The target, a YcxB family protein from Priestia megaterium or possibly one domain of it: MMVTEDGLVEKSSKGEVKTPWLSITQIRETDEHLFILVSAMSGYVIPTSTFADVKALQQFKETLNVARAEKTG

The starting binder, a nanobody of 124 residues: QVQLQESGGGLVQAGGSLRLSCTVSGRTSSTAYMGWFRQAAGKGREFVAAMLWHEGETYHTDSVKGRFTISKDSAKNTMYLQMNSLKPEDTAVYYCAHGGGRFNLSDPNYYDNWGQGTQVTVSS

Predicted complex (target, then binder):
């Protein structure tokens, strides 16, 4: 998953998916997951174990928040 | 690799109850969400209920609210669907499903692993 100027880009064996910054309604962290919500029942879920440590997770969240703020600004 | 096995289906009279089980094996620590879907003869798979596995939040389609309850037993790696006040319209093959990553909880295309299904038949 990549943070870009226009949103999140996910590349997989199924192709490329773009999620515009304005479509993200909430970023939510729990003990087990980081949720990037597009609606109440849809979005992305990333295991917190994907990050090397808490600092890496918080840096990723800050990167997302900064990028989102630049588009809503 | 996640493997799913449903059980608990059967024949029941209208107004009756059944509890379906879905046992999860393999790499269960990566489970983000799970769901129940059903497929009546000649129809597509219809969303019934889903839950966020670790967070515990649950979602039900309107036609089953108040009658069906999704739950889990984490120690047994098992998801349940308690089905009360069953109607003939609930007759279908019930499937459990597992997913993570990009999601839409009500859309079967967003689930990666499926069980084989268990038949539920509700007679009038």
């Amino acid at each position: 998953m990549m943070v870009t100027e226009d949103g999140l880009v996910e590349k997989s064996s199924k192709g490329e998916v773009k999620t515009p910054w304005l479509s993200i309604t909430q970023i939510r962290e729990t003990d087990e997951h980081l949720f990037i919500l597009v609606s109440a029942m849809s979005g992305y879920v990333i295991p917190t174990s994907t990050f090397a440590d808490v600092k890496a997770l918080q840096q990723f969240k800050e990167t997302l928040n900064v990028a989102r703020a630049e588009k809503t600004g | 690799q996640v493997q799913l096995q449903e059980s608990g289906g059967g024949l029941v009279q209208a107004g009756g109850s059944l509890r379906l089980s879905c046992t999860v094996s393999g790499r269960t620590s990566s489970t983000a969400y799970m769901g129940w879907f059903r497929q009546a003869a000649g129809k597509g798979r219809e969303f019934v209920a889903a839950m966020l596995w670790h967070e515990g939040e649950t979602y039900h389609t309107d036609s089953v609210k108040g009658r069906f309850t999704i739950s889990k037993d984490s120690a047994k790696n098992t998801m349940y669907l308690q089905m009360n006040s069953l109607k003939p319209e609930d007759t279908a093959v019930y499937y459990c499903a597992h997913g993570g990553g990009r999601f839409n909880l009500s859309d079967p295309n967003y689930y990666d692993n499926w069980g084989q299904g268990t038949q539920v038949t509700v007679s009038s």

The site lay mostly on target strands, where Phe35, Leu37, Tyr44 and Val45 offered hydrophobic surface, with Arg28 and a loop bearing Met41 nearby. The binder's CDR3 paired its backbone with target Met41, Gly43 and Val45, while CDR2 reached Arg28, Thr30 and His33. Numbering is sequential along each chain and follows no antibody scheme. Every structure and binding outcome here was computed, and none was measured.

## Variant 1: position 55

We begin with p.Glu55Val. The binder's glutamate had hydrogen-bonded to target Thr30 and His33 and rested against Phe35. Swapping in valine was predicted to leave a weaker binder. No reliable pose emerged, plausibly because valine's side chain cannot make those bonds.

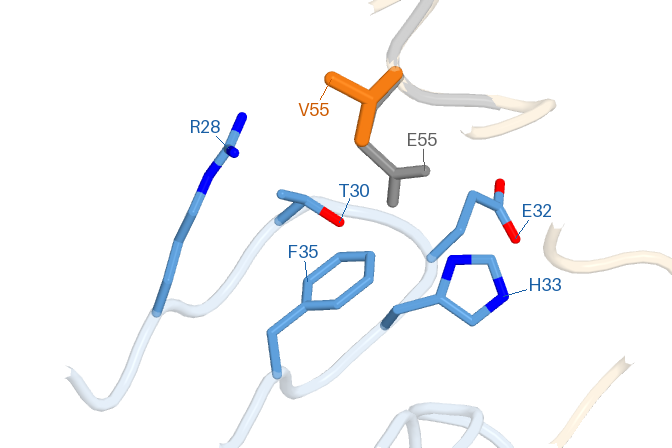
The p.Glu55Val edit laid onto the earlier pose near target Thr30, His33 and Phe35, with the old side chain gray, the new one orange and target residues blue. In every panel, a dashed line is a polar contact in that particular model; some don't hold up in repeat predictions, and the text doesn't count them.

## Variant 2: positions 33, 57 and 103

Next came p.Tyr33Phe/p.Glu57Gln/p.Phe103Leu. In the binder, Tyr33 had touched target Val45, Glu57 had formed a salt bridge with target Arg28, and Phe103 had lain across target Phe35, Leu37 and the stretch from Met41 to Val45. Predicted recognition was far poorer than in the working design, with no dependable pose. Shrinking the widely connected phenylalanine was a likely cause, though the three edits could not be separated.

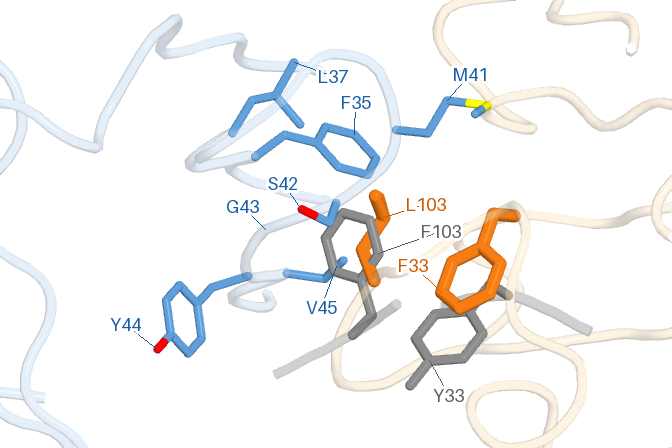
The p.Phe103Leu and p.Tyr33Phe edits near target Phe35, Tyr44 and Val45.

## Variant 3: position 33

Alone, p.Tyr33Gly removed the CDR1 ring that lay against target Val45. Computed affinity stood below that of the working design, and the pose was uncertain. Glycine probably both uncovered the valine and loosened the loop.

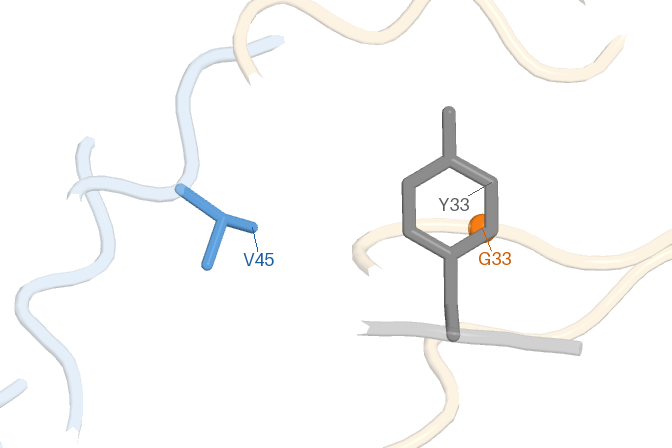
The p.Tyr33Gly edit beside target Val45.

## Variant 4: positions 57 and 103

The pair p.Glu57Tyr/p.Phe103Thr replaced the partner of target Arg28 and the ring spanning the target strands. The swap was predicted to leave a much weaker binder, with no trustworthy placement. Small, polar threonine seemed a poor cover for so broad a hydrophobic patch, although the lost salt bridge may have contributed.

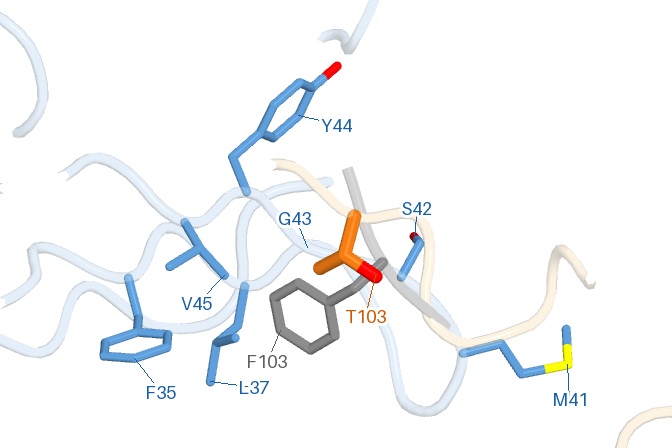
The p.Phe103Thr edit among target Phe35, Leu37 and Met41 through Val45.

## Variant 5: positions 103, 105 and 106

With p.Phe103Tyr/p.Leu105Tyr/p.Ser106Asp, that ring changed alongside two neighbors. Binder Leu105 had held target Met41 through packing and a backbone hydrogen bond, while Ser106 only grazed it. Modelled recognition was far poorer than in the working design, and no pose was convincing. A buried hydroxyl, extra bulk or new charge could each have suited this nonpolar surface badly.

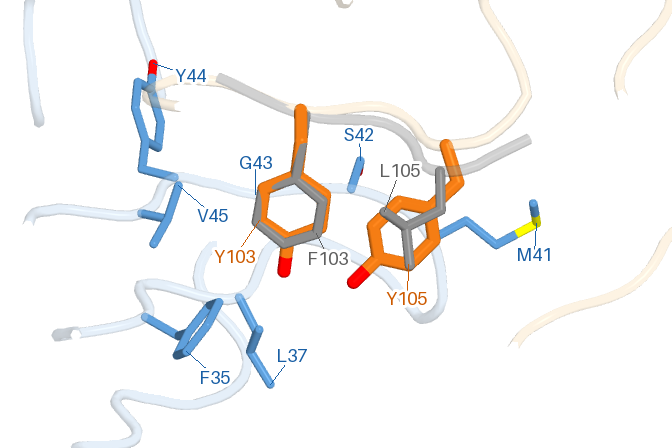
The p.Phe103Tyr and p.Leu105Tyr edits near target Phe35, Leu37 and Met41.

## Variant 6: positions 101 and 105

In p.Gly101Phe/p.Leu105Trp, rings replaced two binder residues whose backbones bonded to target Val45 and Met41, respectively. Predicted affinity fell below that of the working design. The pose was unresolved, so crowding of the paired backbones was only a guess.

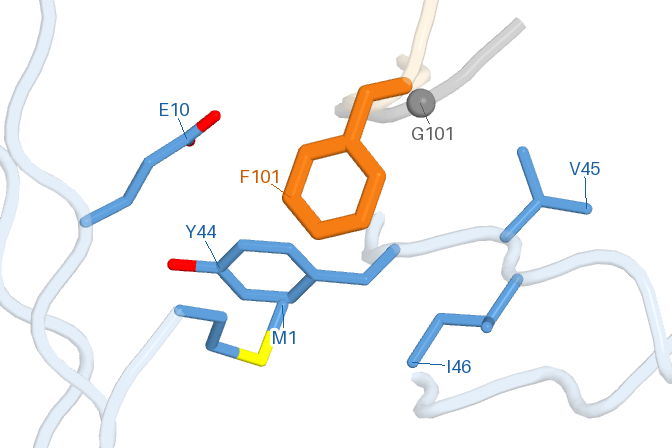
The p.Gly101Phe edit near target Tyr44, Val45 and Ile46.

## Variant 7: positions 52, 102 and 103

The edits p.Leu52Ile/p.Arg102Lys/p.Phe103Leu each kept their chemical class. Binder Leu52 had touched target Phe35, Arg102 had lain on target Val17 and Tyr44, and Phe103 had covered the central patch. We were left with a far weaker predicted binder and no credible pose. Suspicion again fell on position 103, without isolating it.

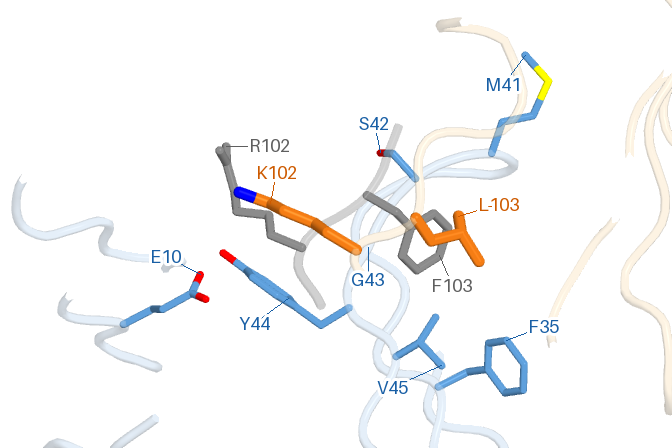
The p.Phe103Leu and p.Arg102Lys edits near target Phe35, Gly43 and Tyr44.

## Variant 8: positions 102 and 104

Then came p.Arg102Phe/p.Asn104Asp. The binder's arginine had leaned on target Val17 and Tyr44 without a salt bridge, and its asparagine on target Ser42. Predicted recognition improved, and this became the working design. Phe102 kept both contacts and added target Glu10, while Asp104 stayed on Ser42. A ring may have suited the valine and tyrosine better than a flexible, charged chain, though either edit could have helped.

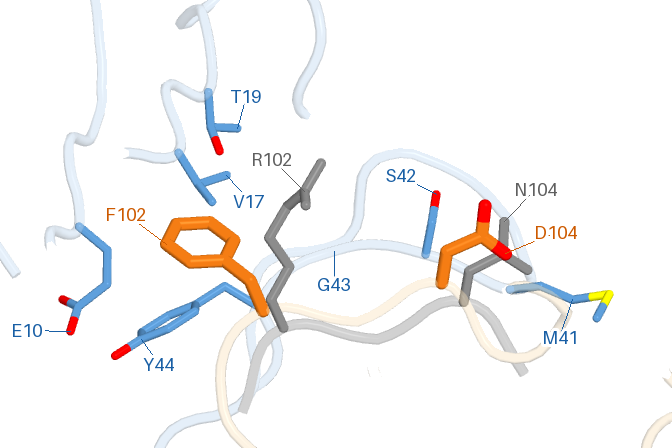
The p.Arg102Phe/p.Asn104Asp edits with target Glu10, Val17, Ser42 and Tyr44.

## Variant 9: positions 59 and 111

Two binder tyrosines changed in p.Tyr59Arg/p.Tyr111Gly. The first had rested on target Met41, and the second had no consistent target contact. Computed affinity stood far below that of the working design, with no secure pose. Methionine may have lost an aromatic partner, or CDR3 its internal support.

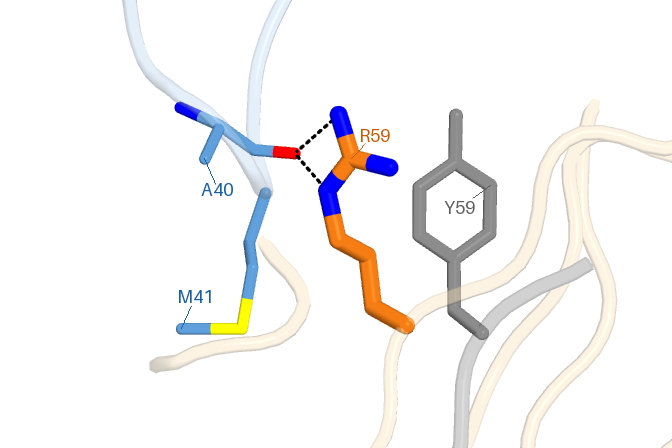
The p.Tyr59Arg edit beside target Ala40 and Met41.

## Variant 10: positions 101, 105 and 106

The set p.Gly101Gln/p.Leu105Phe/p.Ser106Leu enlarged the binder's backbone partners of target Val45 and Met41, plus the serine skimming Met41. These swaps were expected to leave a much weaker binder. No pose could be trusted, and the added volume may have hindered CDR3 from lying along the strand.

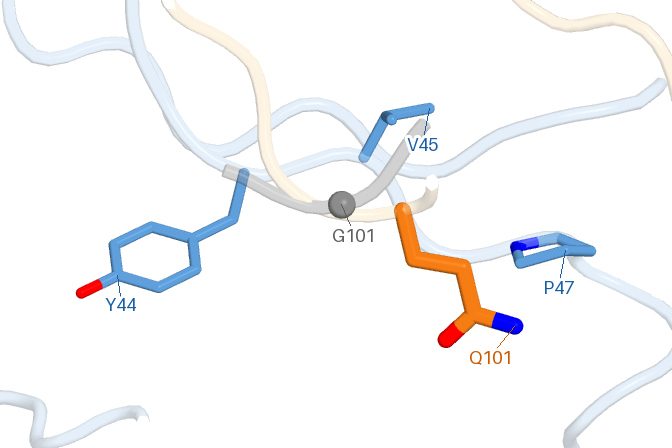
The p.Gly101Gln edit near target Tyr44, Val45 and Pro47.

## Variant 11: positions 59, 105 and 109

In p.Tyr59Trp/p.Leu105Thr/p.Asn109Asp, the first two binder positions had packed around target Met41, and the third had brushed target Lys14. Predicted recognition was far poorer than in the working design, without a reliable pose. Reshaping two sides of the methionine's niche perhaps outweighed any attraction between aspartate and lysine.

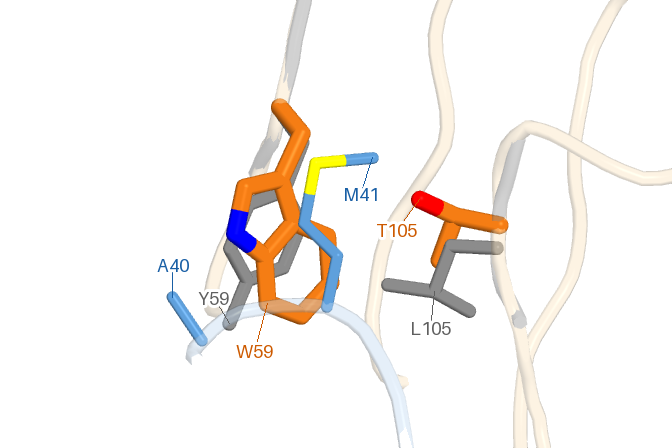
The p.Tyr59Trp and p.Leu105Thr edits laid onto the earlier pose beside target Ala40 and Met41.

## Variant 12: positions 104 and 106

With p.Asp104Leu/p.Ser106Leu, leucines replaced polar binder residues that sat against target Ser42 and just reached target Met41. Modelled affinity dropped far below that of the working design, and the pose was doubtful. Such light contacts did not explain the loss, though the loop may have needed polar residues here.

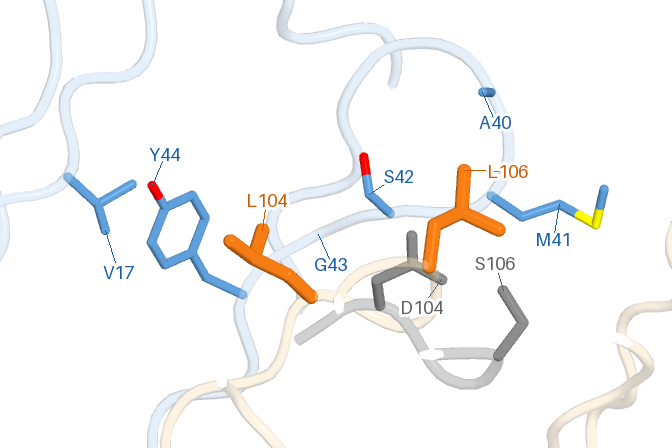
The p.Asp104Leu/p.Ser106Leu edits near target Met41 and Ser42.

## Variant 13: position 52

The single edit p.Leu52Phe changed a CDR2 residue resting on target Phe35. Swapping in phenylalanine was predicted to give a stronger binder, and we carried it forward. The new ring met the same partner, so the gain probably came from fuller packing between two aromatics.

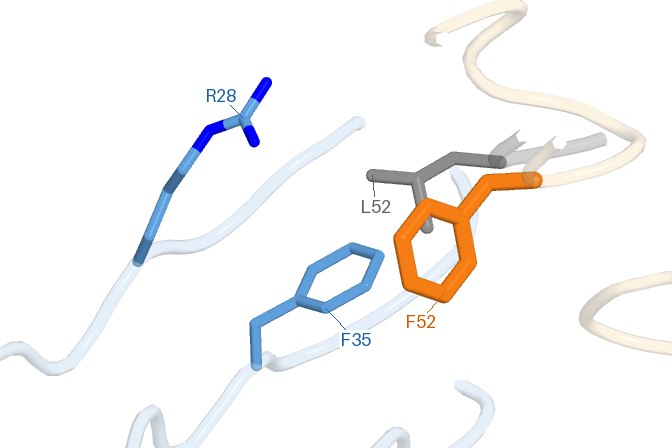
The p.Leu52Phe edit with target Arg28 and Phe35.

## Variant 14: positions 31 and 57

Next, p.Thr31Ile/p.Glu57Trp altered a CDR1 residue with no lasting target contact and the glutamate paired with target Arg28. Computed recognition improved over the working design, and both edits stayed.

Ile31 remained clear of the target, while Trp57 spread over target Arg28, Thr30 and Phe35. Binder Phe52 also reached target Val45, although binder Ala32 left target His33 and Phe102 lost a backbone hydrogen bond to target Glu10. Tryptophan was the likelier contributor, since its broad face can lie against both arginine and phenylalanine. The salt bridge had proved dispensable in this model.

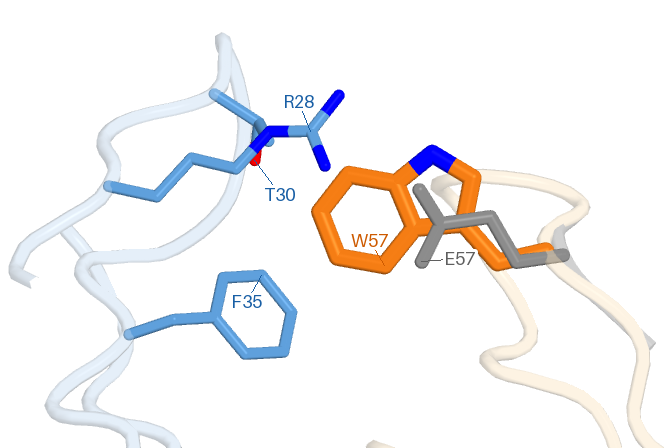
The p.Glu57Trp edit with target Arg28, Thr30 and Phe35.

## Variant 15: positions 102, 104 and 111

Before p.Phe102Tyr/p.Asp104Asn/p.Tyr111Trp, binder Phe102 lay on target Val17, Gly43 and Tyr44. Binder Asp104 scarcely reached target Met41 and Ser42, and Tyr111 grazed target Lys14. Predicted affinity rose above that of the working design, which this variant replaced.

Tyr102 kept the packing and gained a backbone hydrogen bond with target Lys14, which binder Tyr110 now also touched. The restored Asn104 settled on Ser42, and Trp111 made no steady contact. CDR3 may have seated better against the lysine, but no single edit could claim the credit.

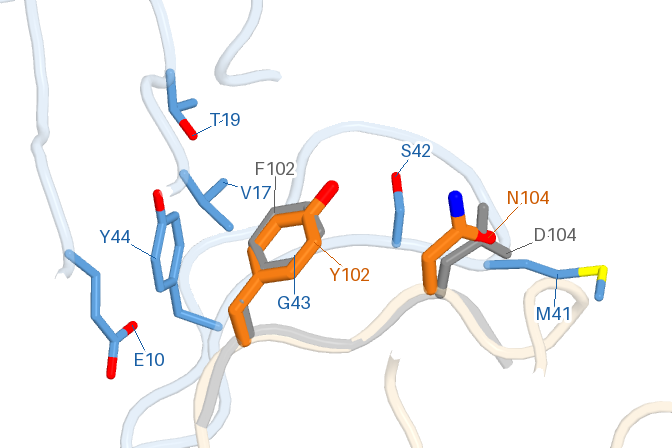
The p.Phe102Tyr and p.Asp104Asn edits near target Val17, Ser42 and Tyr44.

## Variant 16: positions 101 and 106

The pair p.Gly101Phe/p.Ser106Asp revisited the binder glycine bonded to target Val45 and the serine at the edge of target Met41. The swap left a far weaker predicted binder.

Phe101 kept the backbone bond and reached target Pro47, and Asp106 met Met41. Binder Ala32 and Trp111 picked up target His33 and Lys14, respectively. However, binder Tyr59 lost Met41, and Gly100 and Tyr110 lost Lys14. The new contacts seemed to come at the cost of shifting the loop.

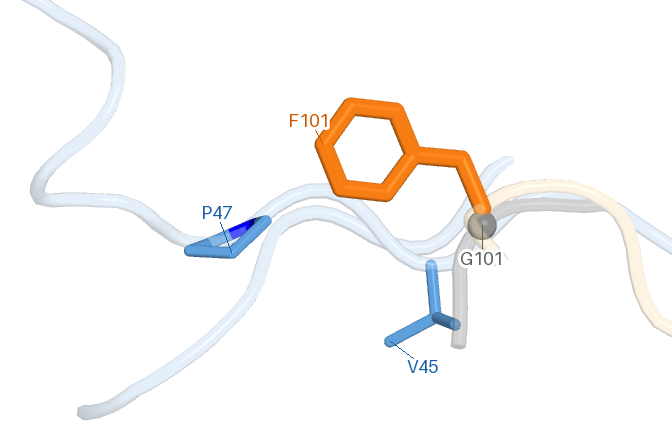
The p.Gly101Phe edit with target Val45 and Pro47.

## Variant 17: position 104

On its own, p.Asn104Lys placed a positive charge where the binder touched target Ser42. Predicted recognition was about equal to that of the working design, which we kept. Lysine still met Ser42, and binder Tyr33 gained a hydrogen bond to target Lys14. Position 104 apparently accepted polar side chains of varied length and charge.

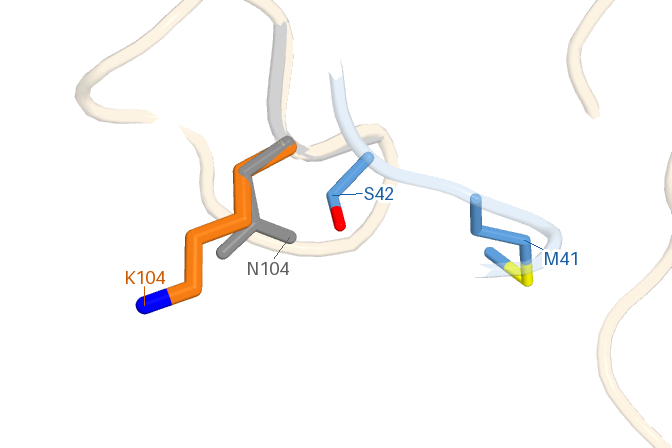
The p.Asn104Lys edit beside target Met41 and Ser42.

## Variant 18: positions 103 and 105

In p.Phe103Leu/p.Leu105Asn, the binder's phenylalanine had covered target Met41 through Val45 and bonded to the Gly43 backbone, while its leucine had held Met41. Computed affinity stood far below that of the working design.

Both backbone bonds survived, and Asn105 still touched Met41, but Leu103 packed against Met41 alone. Binder Ala32 and Phe52 lost target Val45, and framework Phe47 lost Met41. Binder Phe52 and Tyr59 found new contacts at target Met41 and Ala40, respectively. Backbone pairing appeared insufficient without the surrounding hydrophobic packing.

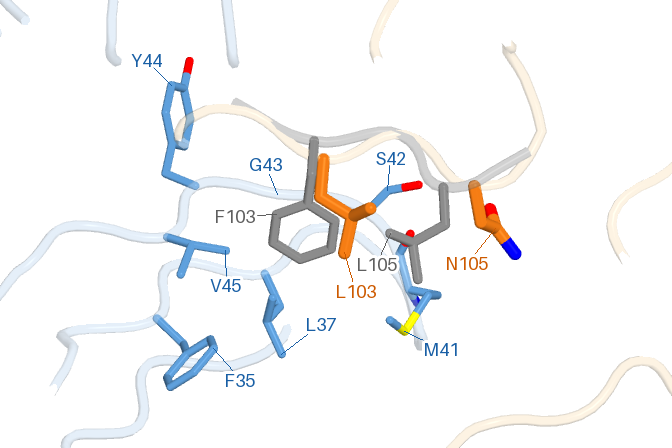
The p.Phe103Leu/p.Leu105Asn edits among target Phe35 and Met41 through Val45.

## What the target wanted

The best design was variant 15, which differed from the start by p.Thr31Ile/p.Leu52Phe/p.Glu57Trp/p.Arg102Tyr/p.Tyr111Trp. It was predicted to bind far better than the starting nanobody, through a confidently modelled interface.

Its sequence: QVQLQESGGGLVQAGGSLRLSCTVSGRTSSIAYMGWFRQAAGKGREFVAAMFWHEGWTYHTDSVKGRFTISKDSAKNTMYLQMNSLKPEDTAVYYCAHGGGYFNLSDPNYWDNWGQGTQVTVSS

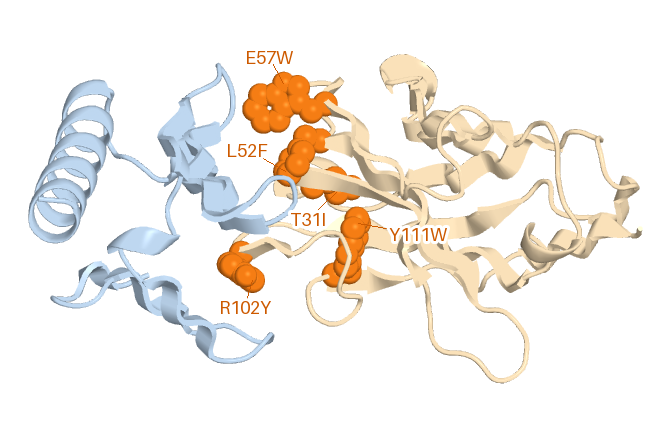
The whole final complex, with the target pale blue, the binder pale orange and side chains that differ from the start as orange spheres.

The predictions favored a CDR3 whose backbone paired with target Val45, Gly43 and Met41 through binder Gly101, Phe103 and Leu105. Every variant that changed one of those three fared worse, as did those changing Ser106, though always alongside other edits. Target Met41 was best surrounded by binder Phe47, Tyr59 and Leu105, while target Lys14 engaged binder Gly100, Tyr102, Tyr110 and, through a salt bridge, Asp112.

Around that core, the models preferred aromatic side chains on the binder: Phe52 against target Phe35, Trp57 over target Arg28, a ring at 102 on target Val17 and Tyr44, and Tyr33 on target Val45. They also favored Glu55 for its hydrogen bonds to target Thr30 and His33, and accepted several polar residues at binder position 104. They argued against stripping Tyr33 or Glu55 of their contacts, shrinking Phe103, or adding bulk where CDR3 paired with the target's backbone.